The target is a bacterial kinase.

Target sequence: MQLIIFTGVQASGKSSFYLLNLYHSHLRINLDMLKTRHRENMIFEACLASKTKTVIDNTNPTKTDRARYIQRAKDAGFEVISYYFETDLNSALERNSHREGKANIPEVGIRATYKKLEVPSLDEGFDEIFKVKIVGNGEFQIQSSNIV

Starting minibinder sequence: QENFSDADYSKAFFLFEGIGEYTSGLSDKEAIRLRMSFWKRIAEDKNYSEGVREIMRLALEEYERKFQ

Predicted structure:
């Protein structure tokens, strides 16, 4: 039983990472796809009850945002993992500039998310934290982060 | 861009997240139109700080250039 919580600004590679690495093993919970917090909560609770491996694919920039999921998952006996999508702001802005339609976010919105970022830490209840970086050609580098 | 306070960025983040949620099920054209209408209303609402209103105006101006 595993819950993965993504953290990262828009255009930091979260959805692409999911498709390449987690698509066949984890159900994706994405608020933009589910449209309401009510649906998100119902699906999340069902994943916990059914012991389904799950990813929370959203920005989740603050400890308060992440706390929405952590305690309920730990109470259900899930291992809770953080994937922190580390990127510099200018790289995220450049990638976003090429996004079409409603997937595009105003630059000031990305800056607002970037400003709110709180680096995930084990004291939130995560069992493990991984840093994820985009490295040329659409590939990812994953590094375990054991923060003391 | 670095002229905005942490409090203004925090309020703006909440506003961007909120309208994003309400528009997620719409077509691209309808979602962009509704977001811009919402940002314009906030930019003109004196109950919001000058910083928050300016952030919304910047978002609106960017989308006017890109999608209008």
């Amino acid at each position: 039983m595993q819950l993965i919580i993504f953290t990262g600004v828009q255009a930091s590679g979260k959805s692409s990472f999911y498709l390449l690495n987690l698509y066949h093993s984890h159900l994706r919970i994405n608020l933009d796809m589910l449209k309401t917090r009510h649906r998100e909560n119902m699906i999340f609770e069902a994943c916990l009850a059914s012991k389904t491996k799950t990813v929370i694919d959203n920005t989740n920039p603050t400890k308060t945002d992440r706390a929405r999921y952590i305690q309920r998952a730990k109470d259900a006996g899930f291992e809770v993992i953080s994937y922190y999508f580390e990127t510099d702001l200018n790289s995220a802005l450049e990638r976003n500039s090429h996004r079409e339609g409603k997937a595009n976010i105003p630059e000031v919105g990305i800056r607002a998310t970037y400003k709110k970022l709180e680096v995930p830490s084990l004291d939130e209840g995560f069992d493990e934290i991984f840093k994820v970086k985009i490295v040329g050609n659409g590939e990812f580098q994953i590094q375990s982060s054991n923060i003391v | 861009q670095e002229n905005f306070s942490d409090a203004d960025y925090s309020k703006a983040f909440f506003l961007f997240e909120g309208i994003g949620e309400y528009t997620s099920g719409l077509s691209d054209k309808e979602a962009i139109r509704l977001r811009m209408s919402f940002w314009k209303r906030i930019a003109e609402d004196k109950n919001y700080s000058e910083g928050v209103r300016e952030i919304m105006r910047l978002a609106l101006e960017e989308y006017e250039r890109k999608f209008q």

All structures and outcomes described here are predicted by a model, and none has been measured in an experiment.

Trial 1. Binder Phe67, on helix 3, rests against target Asn104. What does the mutation Phe67 to Asn do?

Result: The variant scores above the starting design and becomes the parent, the design on which further mutations are made. Asn67 has no lasting contact with the target, so the contacts do not explain the gain.

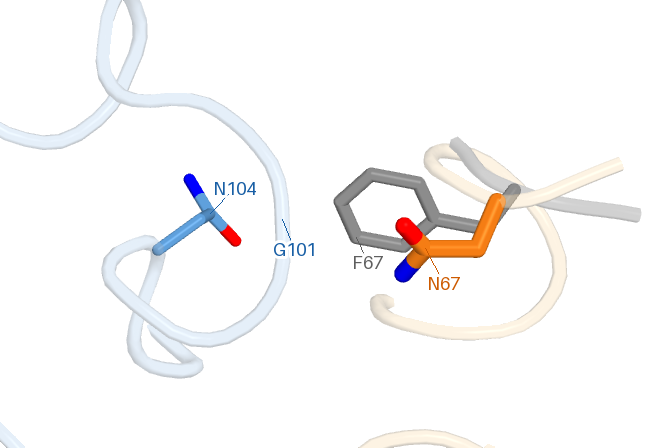
Phe67 to Asn beside target Gly101 and Asn104, with the old side chain gray, the new one orange and target residues blue. In every panel, a dashed line is a polar contact in that particular model; the text goes by what most predictions agree on, which may be fewer bonds.

Trial 2. Binder Glu2 has no steady target contact. On helix 1, Phe13 lies against target Pro61, Ala112, Thr113 and Lys116, and binder Phe14 meets the same lysine. How do Glu2 to Tyr, Phe13 to His and Phe14 to Asp fare?

Result: The modelled interaction gets stronger, and all three mutations carry forward. His13 keeps the old packing and adds a hydrogen bond to target Thr113, while Asp14 forms a salt bridge with target Lys116. Tyr2 stays unengaged. The new polar pairings probably help, though neither is tested alone.

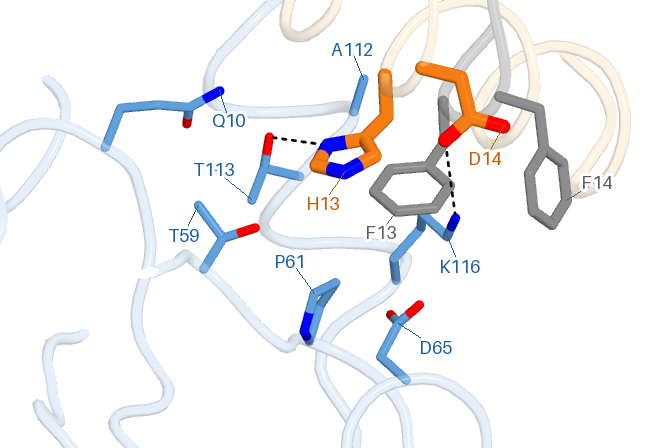
Phe13 to His and Phe14 to Asp near target Pro61, Ala112, Thr113 and Lys116.

Trial 3. In the binder, Gly20 has no stable partner, Ile32 touches target Gly101, and Lys66 hydrogen-bonds to target Asn104. What follows from Gly20 to Ala, Ile32 to Tyr and Lys66 to Arg?

Result: This variant scores below the parent, which is kept. Tyr32 adds a hydrogen bond to the target backbone at Gly101, and Arg66 bonds to it at Asn104 and Ile105. These gains leave the drop unexplained: extra contacts need not mean a better design.

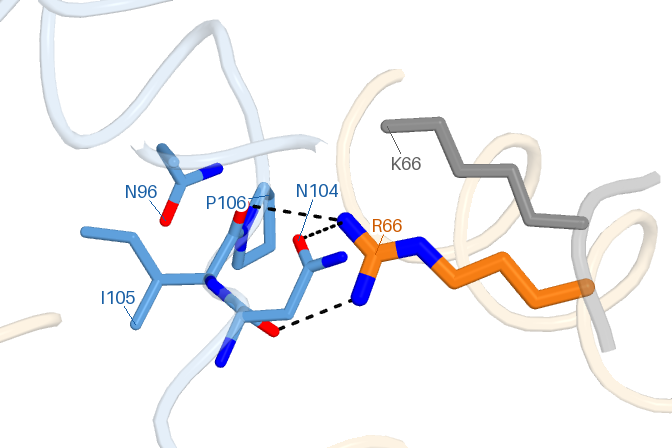
Lys66 to Arg with target Asn96, Asn104, Ile105 and Pro106.

Trial 4. Binder Tyr9 lies against target Ala112 and Lys115, and binder Ile55 against target Val108. Binder Tyr63 hydrogen-bonds to the backbone of target Asn104 and touches the adjoining Ile105 and Pro106. What happens with Tyr9 to Arg, Ile55 to Phe and Tyr63 to Phe?

Result: By the model, the variant is far less likely to bind, and it has no reliable placement on the target. Removing the Tyr63 hydroxyl may cost a hydrogen bond, but either other mutation could also be responsible.

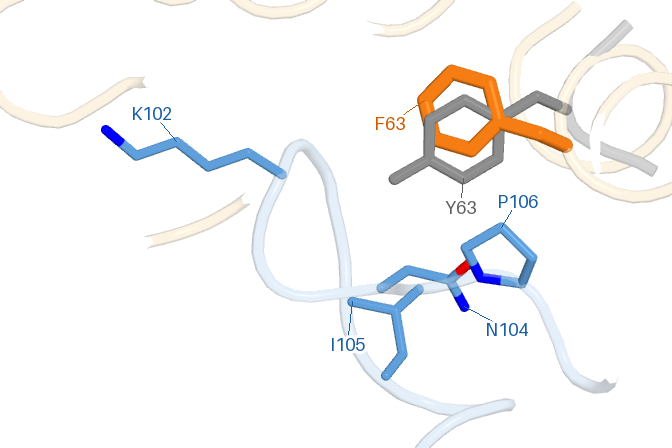
Tyr63 to Phe, overlaid on the parent's pose, near target Asn104, Ile105 and Pro106.

Trial 5. Binder Ala59, on helix 3, sits against target Pro106. How does Ala59 to Trp compare?

Result: It scores far below the parent, and the model cannot settle on a complex. The proline probably fits so close to this helix that there is room for a methyl group but not an indole ring.

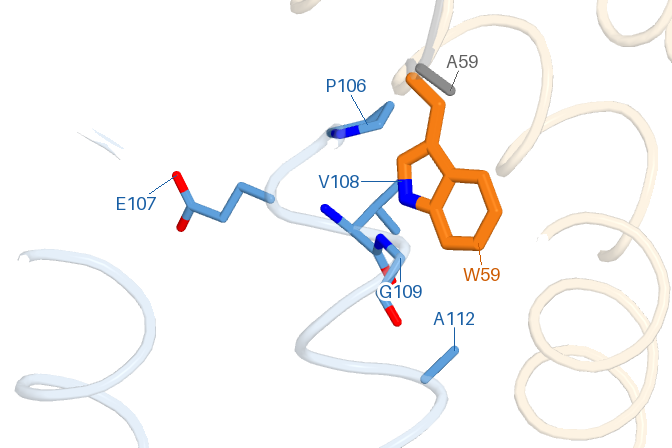
Ala59 to Trp, overlaid on the parent's pose, near target Pro106, Glu107 and Val108.

Trial 6. Binder Ile32, on helix 2, leans on target Gly101. What is the effect of Ile32 to Asp?

Result: The modelled interaction gets much weaker, with no convincing bound arrangement. A short, charged side chain probably covers the glycine's backbone poorly and is costly to pull out of water.

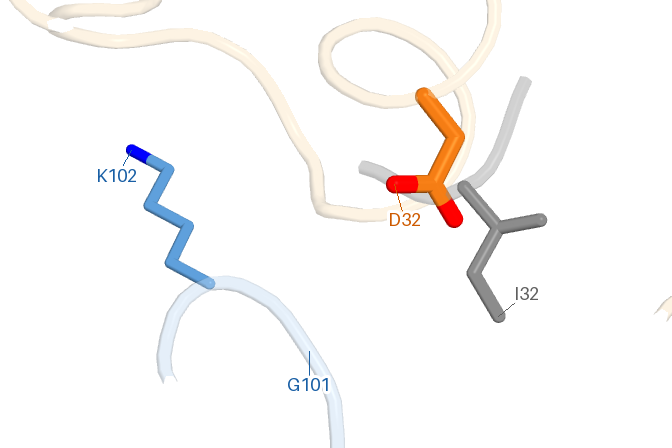
Ile32 to Asp beside target Gly101 and Lys102.

Trial 7. In the binder, Tyr9 touches target Ala112 and Lys115, Thr23 makes a backbone hydrogen bond to target Lys102, and Ile55 meets target Val108. What comes of Tyr9 to Phe, Thr23 to Ile and Ile55 to Val?

Result: Binding is far less likely by the model, which finds no dependable pose. Trimming a hydroxyl and a carbon from two contact residues may loosen the fit, though the effect of Ile23 cannot be separated.

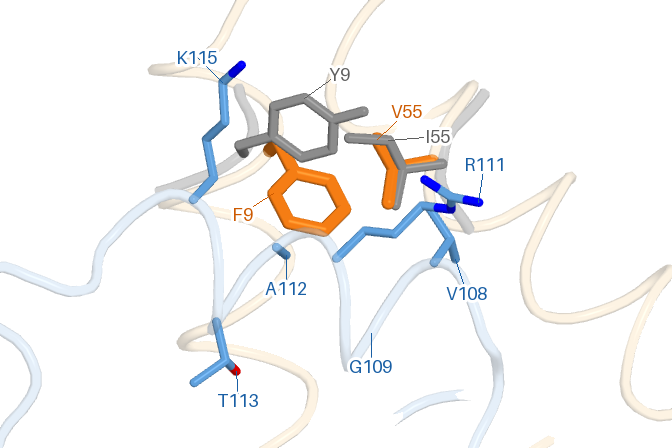
Tyr9 to Phe and Ile55 to Val, overlaid on the parent's pose, near target Val108, Ala112 and Lys115.

Trial 8. Binder Thr23 has its backbone bond to target Lys102, which binder Ser24 only grazes. How do Thr23 to Gln and Ser24 to Glu perform?

Result: The pair scores far below the parent. Glu24 reaches target Lys35 and forms a salt bridge with target Arg39, but Gln23 holds no steady contact. The new bridge may be a poor trade for the bond to target Lys102.

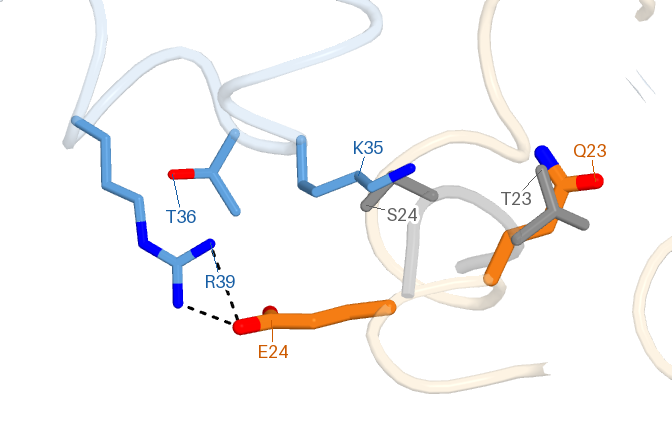
Thr23 to Gln and Ser24 to Glu near target Lys35, Thr36 and Arg39, with the parent overlaid on the new pose.

Trial 9. Binder Gly20 has no regular partner, and binder Ala59 touches target Pro106. Binder Asp28 lies against target Gly101 and Lys102, hydrogen-bonding to the latter's backbone. What do Gly20 to Ala, Asp28 to His and Ala59 to Glu do?

Result: The modelled interaction becomes far weaker, and the binder's position is uncertain. Crowding at position 59 would agree with trial 5, and losing the aspartate's bond may add to it.

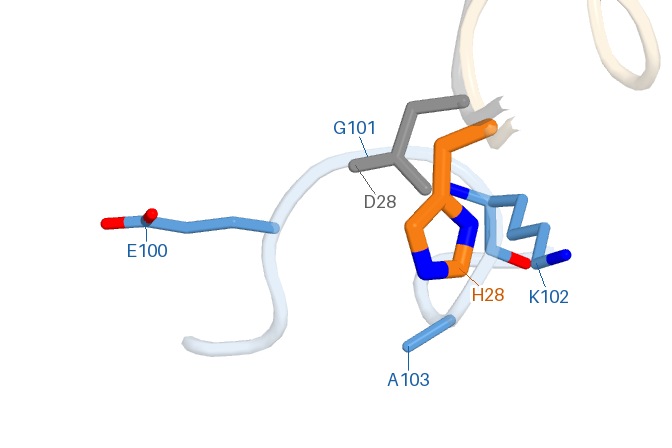
Asp28 to His, overlaid on the parent's pose, near target Gly101 and Lys102.

Trial 10. In the binder, Tyr9 covers target Ala112 and Lys115, Glu17 hydrogen-bonds to target Thr59, and Asp28 bonds to the backbone of target Lys102. Where do Tyr9 to Glu, Glu17 to Ser and Asp28 to Met leave the design?

Result: It scores far below the parent and yields no trustworthy complex. An aromatic contact and two hydrogen-bonding carboxylates are replaced at once, and any of them could matter.

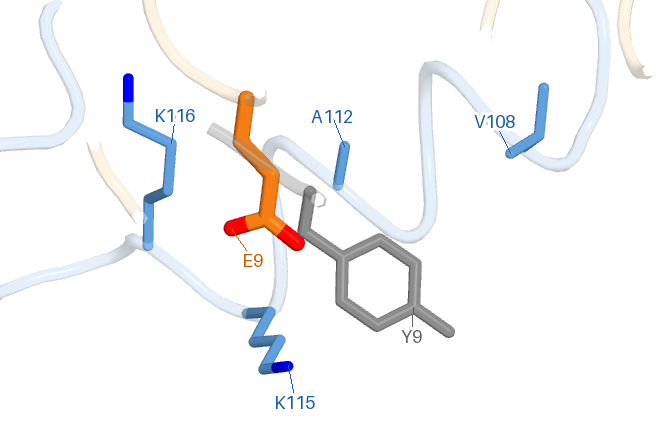
Tyr9 to Glu with target Val108, Ala112, Lys115 and Lys116.

Trial 11. Binder Ile55 touches target Val108, while binder Tyr63 engages target Asn104 through Pro106. What about Ile55 to Val with Tyr63 to Leu?

Result: The model rates binding much less likely and cannot place the binder with confidence. Both side chains shrink, and leucine cannot make tyrosine's hydrogen bond, so helix 3 plausibly loses its close fit.

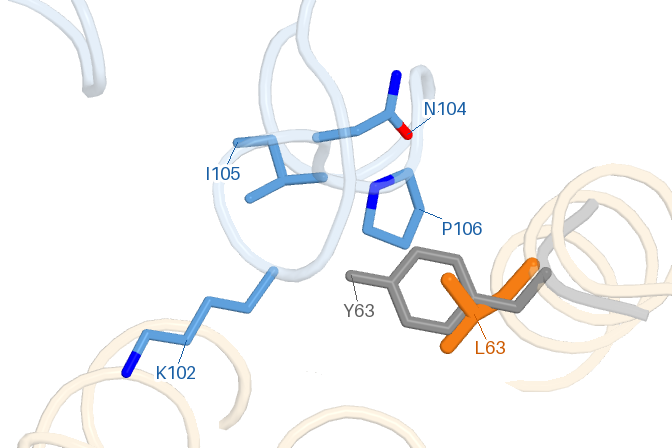
Tyr63 to Leu, overlaid on the parent's pose, near target Asn104, Ile105 and Pro106.

Trial 12. Binder Glu17 and Lys66 hydrogen-bond to target Thr59 and Asn104 respectively, and binder Glu21 brushes target Asp32 and Lys35. How do Glu17 to Tyr, Glu21 to Lys and Lys66 to Tyr turn out?

Result: Together they score far below the parent, with no well-defined binding mode. Stiff rings may be unable to reproduce the bonds of two flexible polar side chains, although the charge reversal at position 21 could also contribute.

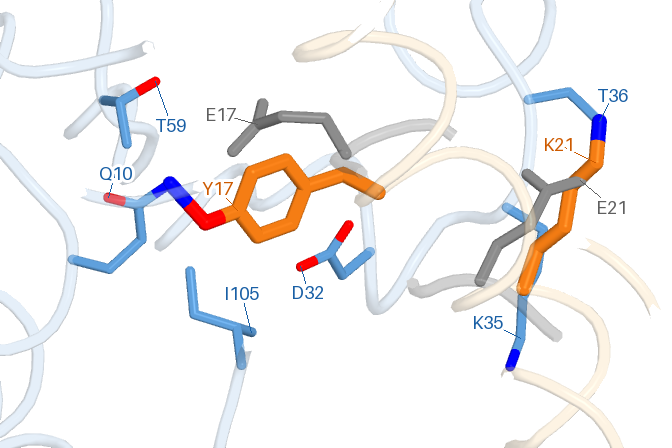
Glu17 to Tyr and Glu21 to Lys near target Asp32, Lys35 and Thr59.

Trial 13. Binder Lys66 both rests against and hydrogen-bonds to target Asn104. What does Lys66 to Glu do alone?

Result: The modelled interaction is much weaker. Glu66 keeps no steady hold on the target, suggesting that this position needs a long hydrogen-bond donor.

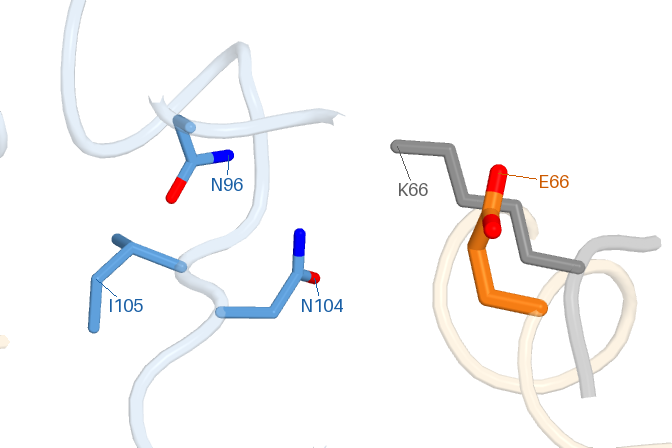
Lys66 to Glu with target Asn96, Asn104 and Ile105.

Trial 14. Binder Glu21 skims target Asp32 and Lys35. Binder Glu62 touches target Pro106 and Glu107, bonding to the latter's backbone despite their like charges. What happens with Glu21 to Asp and Glu62 to Asp?

Result: The variant scores about level with the parent, which stays. Asp62 retains the proline contact and backbone bond, while Asp21 touches target Leu31 but sits near the negative charge of target Asp32. Gains and losses may roughly cancel.

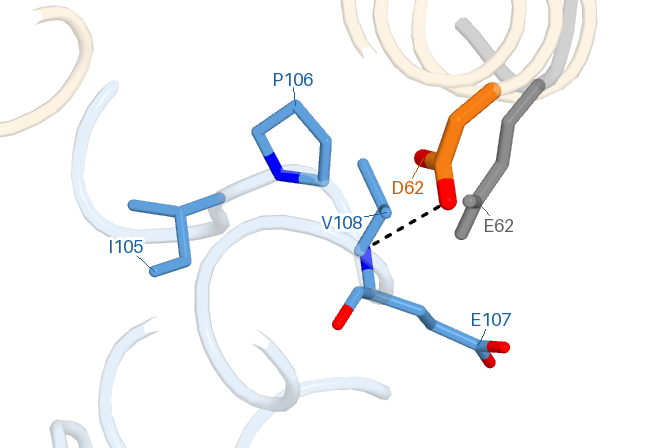
Glu62 to Asp beside target Pro106 and Glu107.

Trial 15. Binder His13 nestles among target Pro61, Ala112, Thr113 and Lys116, bonding to the threonine, and binder Phe16 covers target Val108 and Gly109. How do His13 to Ile and Phe16 to Ser fare?

Result: The design is far less likely to bind, by the model, and no clear pose emerges. Removing both rings probably strips helix 1 of packing as well as a hydrogen bond.

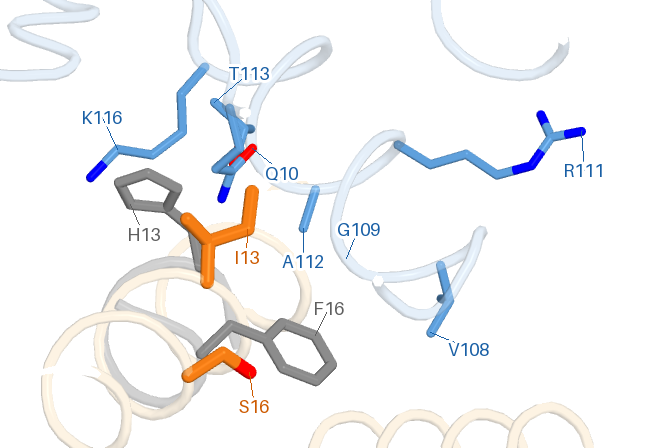
His13 to Ile and Phe16 to Ser, overlaid on the parent's pose, near target Val108, Gly109, Ala112 and Thr113.

Trial 16. Binder Glu21 hardly reaches target Asp32 and Lys35, and binder Asn67 has no lasting contact. What follows from Glu21 to Phe and Asn67 to Phe?

Result: The modelled interaction gets far stronger, and this variant becomes the parent. Phe21 lies against target Leu31, Asp32 and Lys35, and the restored Phe67 against target Gly101 and Asn104. Replacing an acid near target Asp32 with a nonpolar ring is a plausible cause, especially as trial 1 favored Asn67, but neither mutation is isolated here.

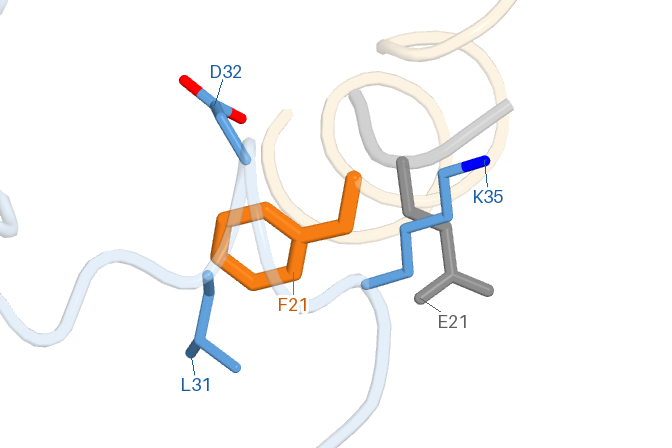
Glu21 to Phe with target Leu31, Asp32 and Lys35.

Trial 17. Binder Ser10 hydrogen-bonds to target Lys116, and binder Phe67 touches target Gly101 and Asn104. What do Ser10 to Trp and Phe67 to Tyr do?

Result: They score far below the parent. Trp10 contacts target Thr62 and Lys116 without the hydrogen bond, and Tyr67 exchanges its packing for a bond to the backbone of target Gly101. Either trade could be the costly one.

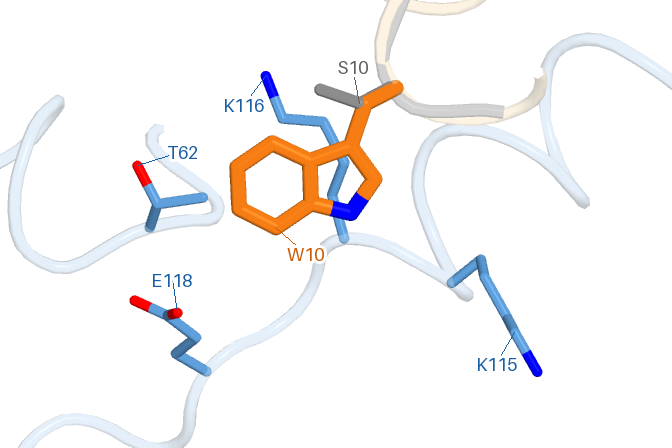
Ser10 to Trp near target Thr62 and Lys116.

Trial 18. Binder Gly25, in a loop, lightly touches target Lys35 and Lys102, and binder Ile55 meets target Val108. How do Gly25 to Glu and Ile55 to Phe compare?

Result: By the model, binding becomes much less likely. Phe55 spreads across target Val108, Gly109 and Ala112, while Glu25 has no steady partner. The loop may need glycine's flexibility, or the larger ring may shift the binder.

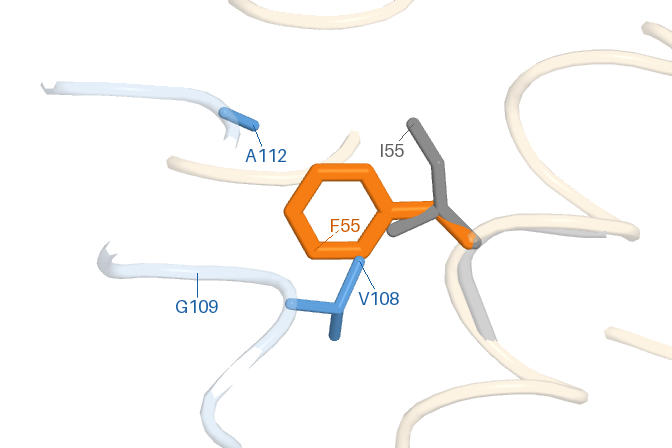
Ile55 to Phe near target Val108, Gly109 and Ala112, with the parent overlaid on the new pose.

Trial 19. In the binder, Tyr9 rests on target Ala112 and Lys115, His13 bonds to target Thr113, and Gly25 grazes target Lys35 and Lys102. What comes of Tyr9 to Phe, His13 to Asn and Gly25 to Ala?

Result: The modelled interaction gets far weaker, with no credible docking. A missing hydroxyl, reduced packing at position 13 or a stiffer loop could each play a part.

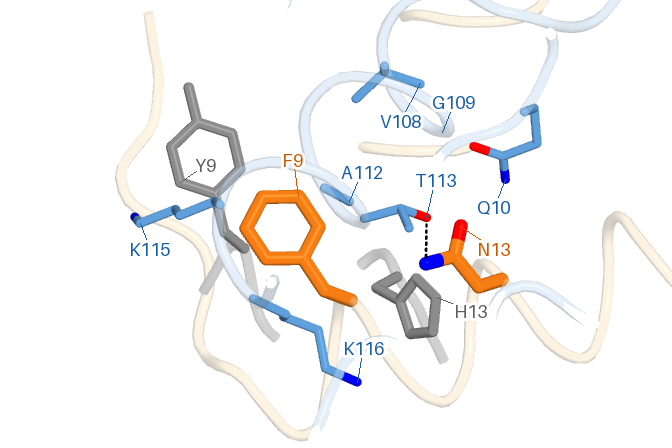
His13 to Asn and Tyr9 to Phe near target Ala112, Thr113, Lys115 and Lys116.

The best design overall is the trial 16 variant, which scores far above the start and has a confidently predicted interface. It differs from the start by Glu2 to Tyr, Phe13 to His, Phe14 to Asp and Glu21 to Phe.

Final sequence: QYNFSDADYSKAHDLFEGIGFYTSGLSDKEAIRLRMSFWKRIAEDKNYSEGVREIMRLALEEYERKFQ

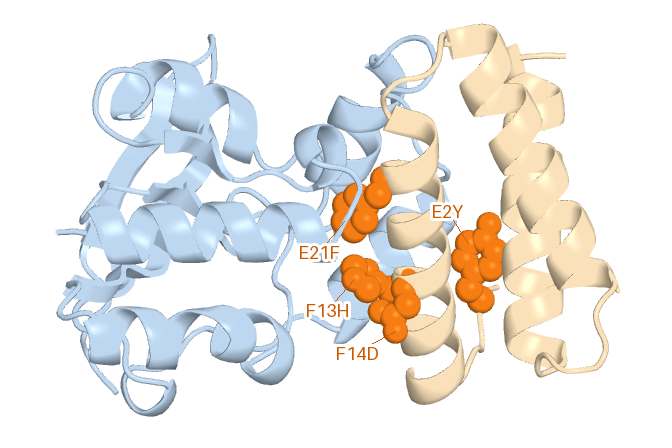
The final complex, with the target pale blue, the binder pale orange and side chains that differ from the start as orange spheres.

On binder helix 1, the predictions favor rings interspersed with polar partners. Tyr9, His13 and Phe16 cover the target helix from Val108 to Lys116, and binder Phe21 covers target Leu31, Asp32 and Lys35. Binder Ser10 and Asp14 pair with target Lys116, His13 with target Thr113, and Glu17 with target Thr59.

Along the target stretch from Gly101 to Val108, they favor backbone hydrogen bonds and snug packing. Binder Asp28, Arg35, Glu62 and Tyr63 bond to the target backbone, and binder Trp39 and Ile55 supply nonpolar surface. Single mutations give the clearest evidence, supporting nonpolar Ile32, small Ala59 and a long donor at Lys66 in the binder.

The predictions disfavor bulk at binder position 59 and acids at 32 or 66. Less certainly, because those mutations come in groups, they also disfavor replacing the binder's Tyr9, Ile55 or Tyr63, or altering its residues 23 to 25.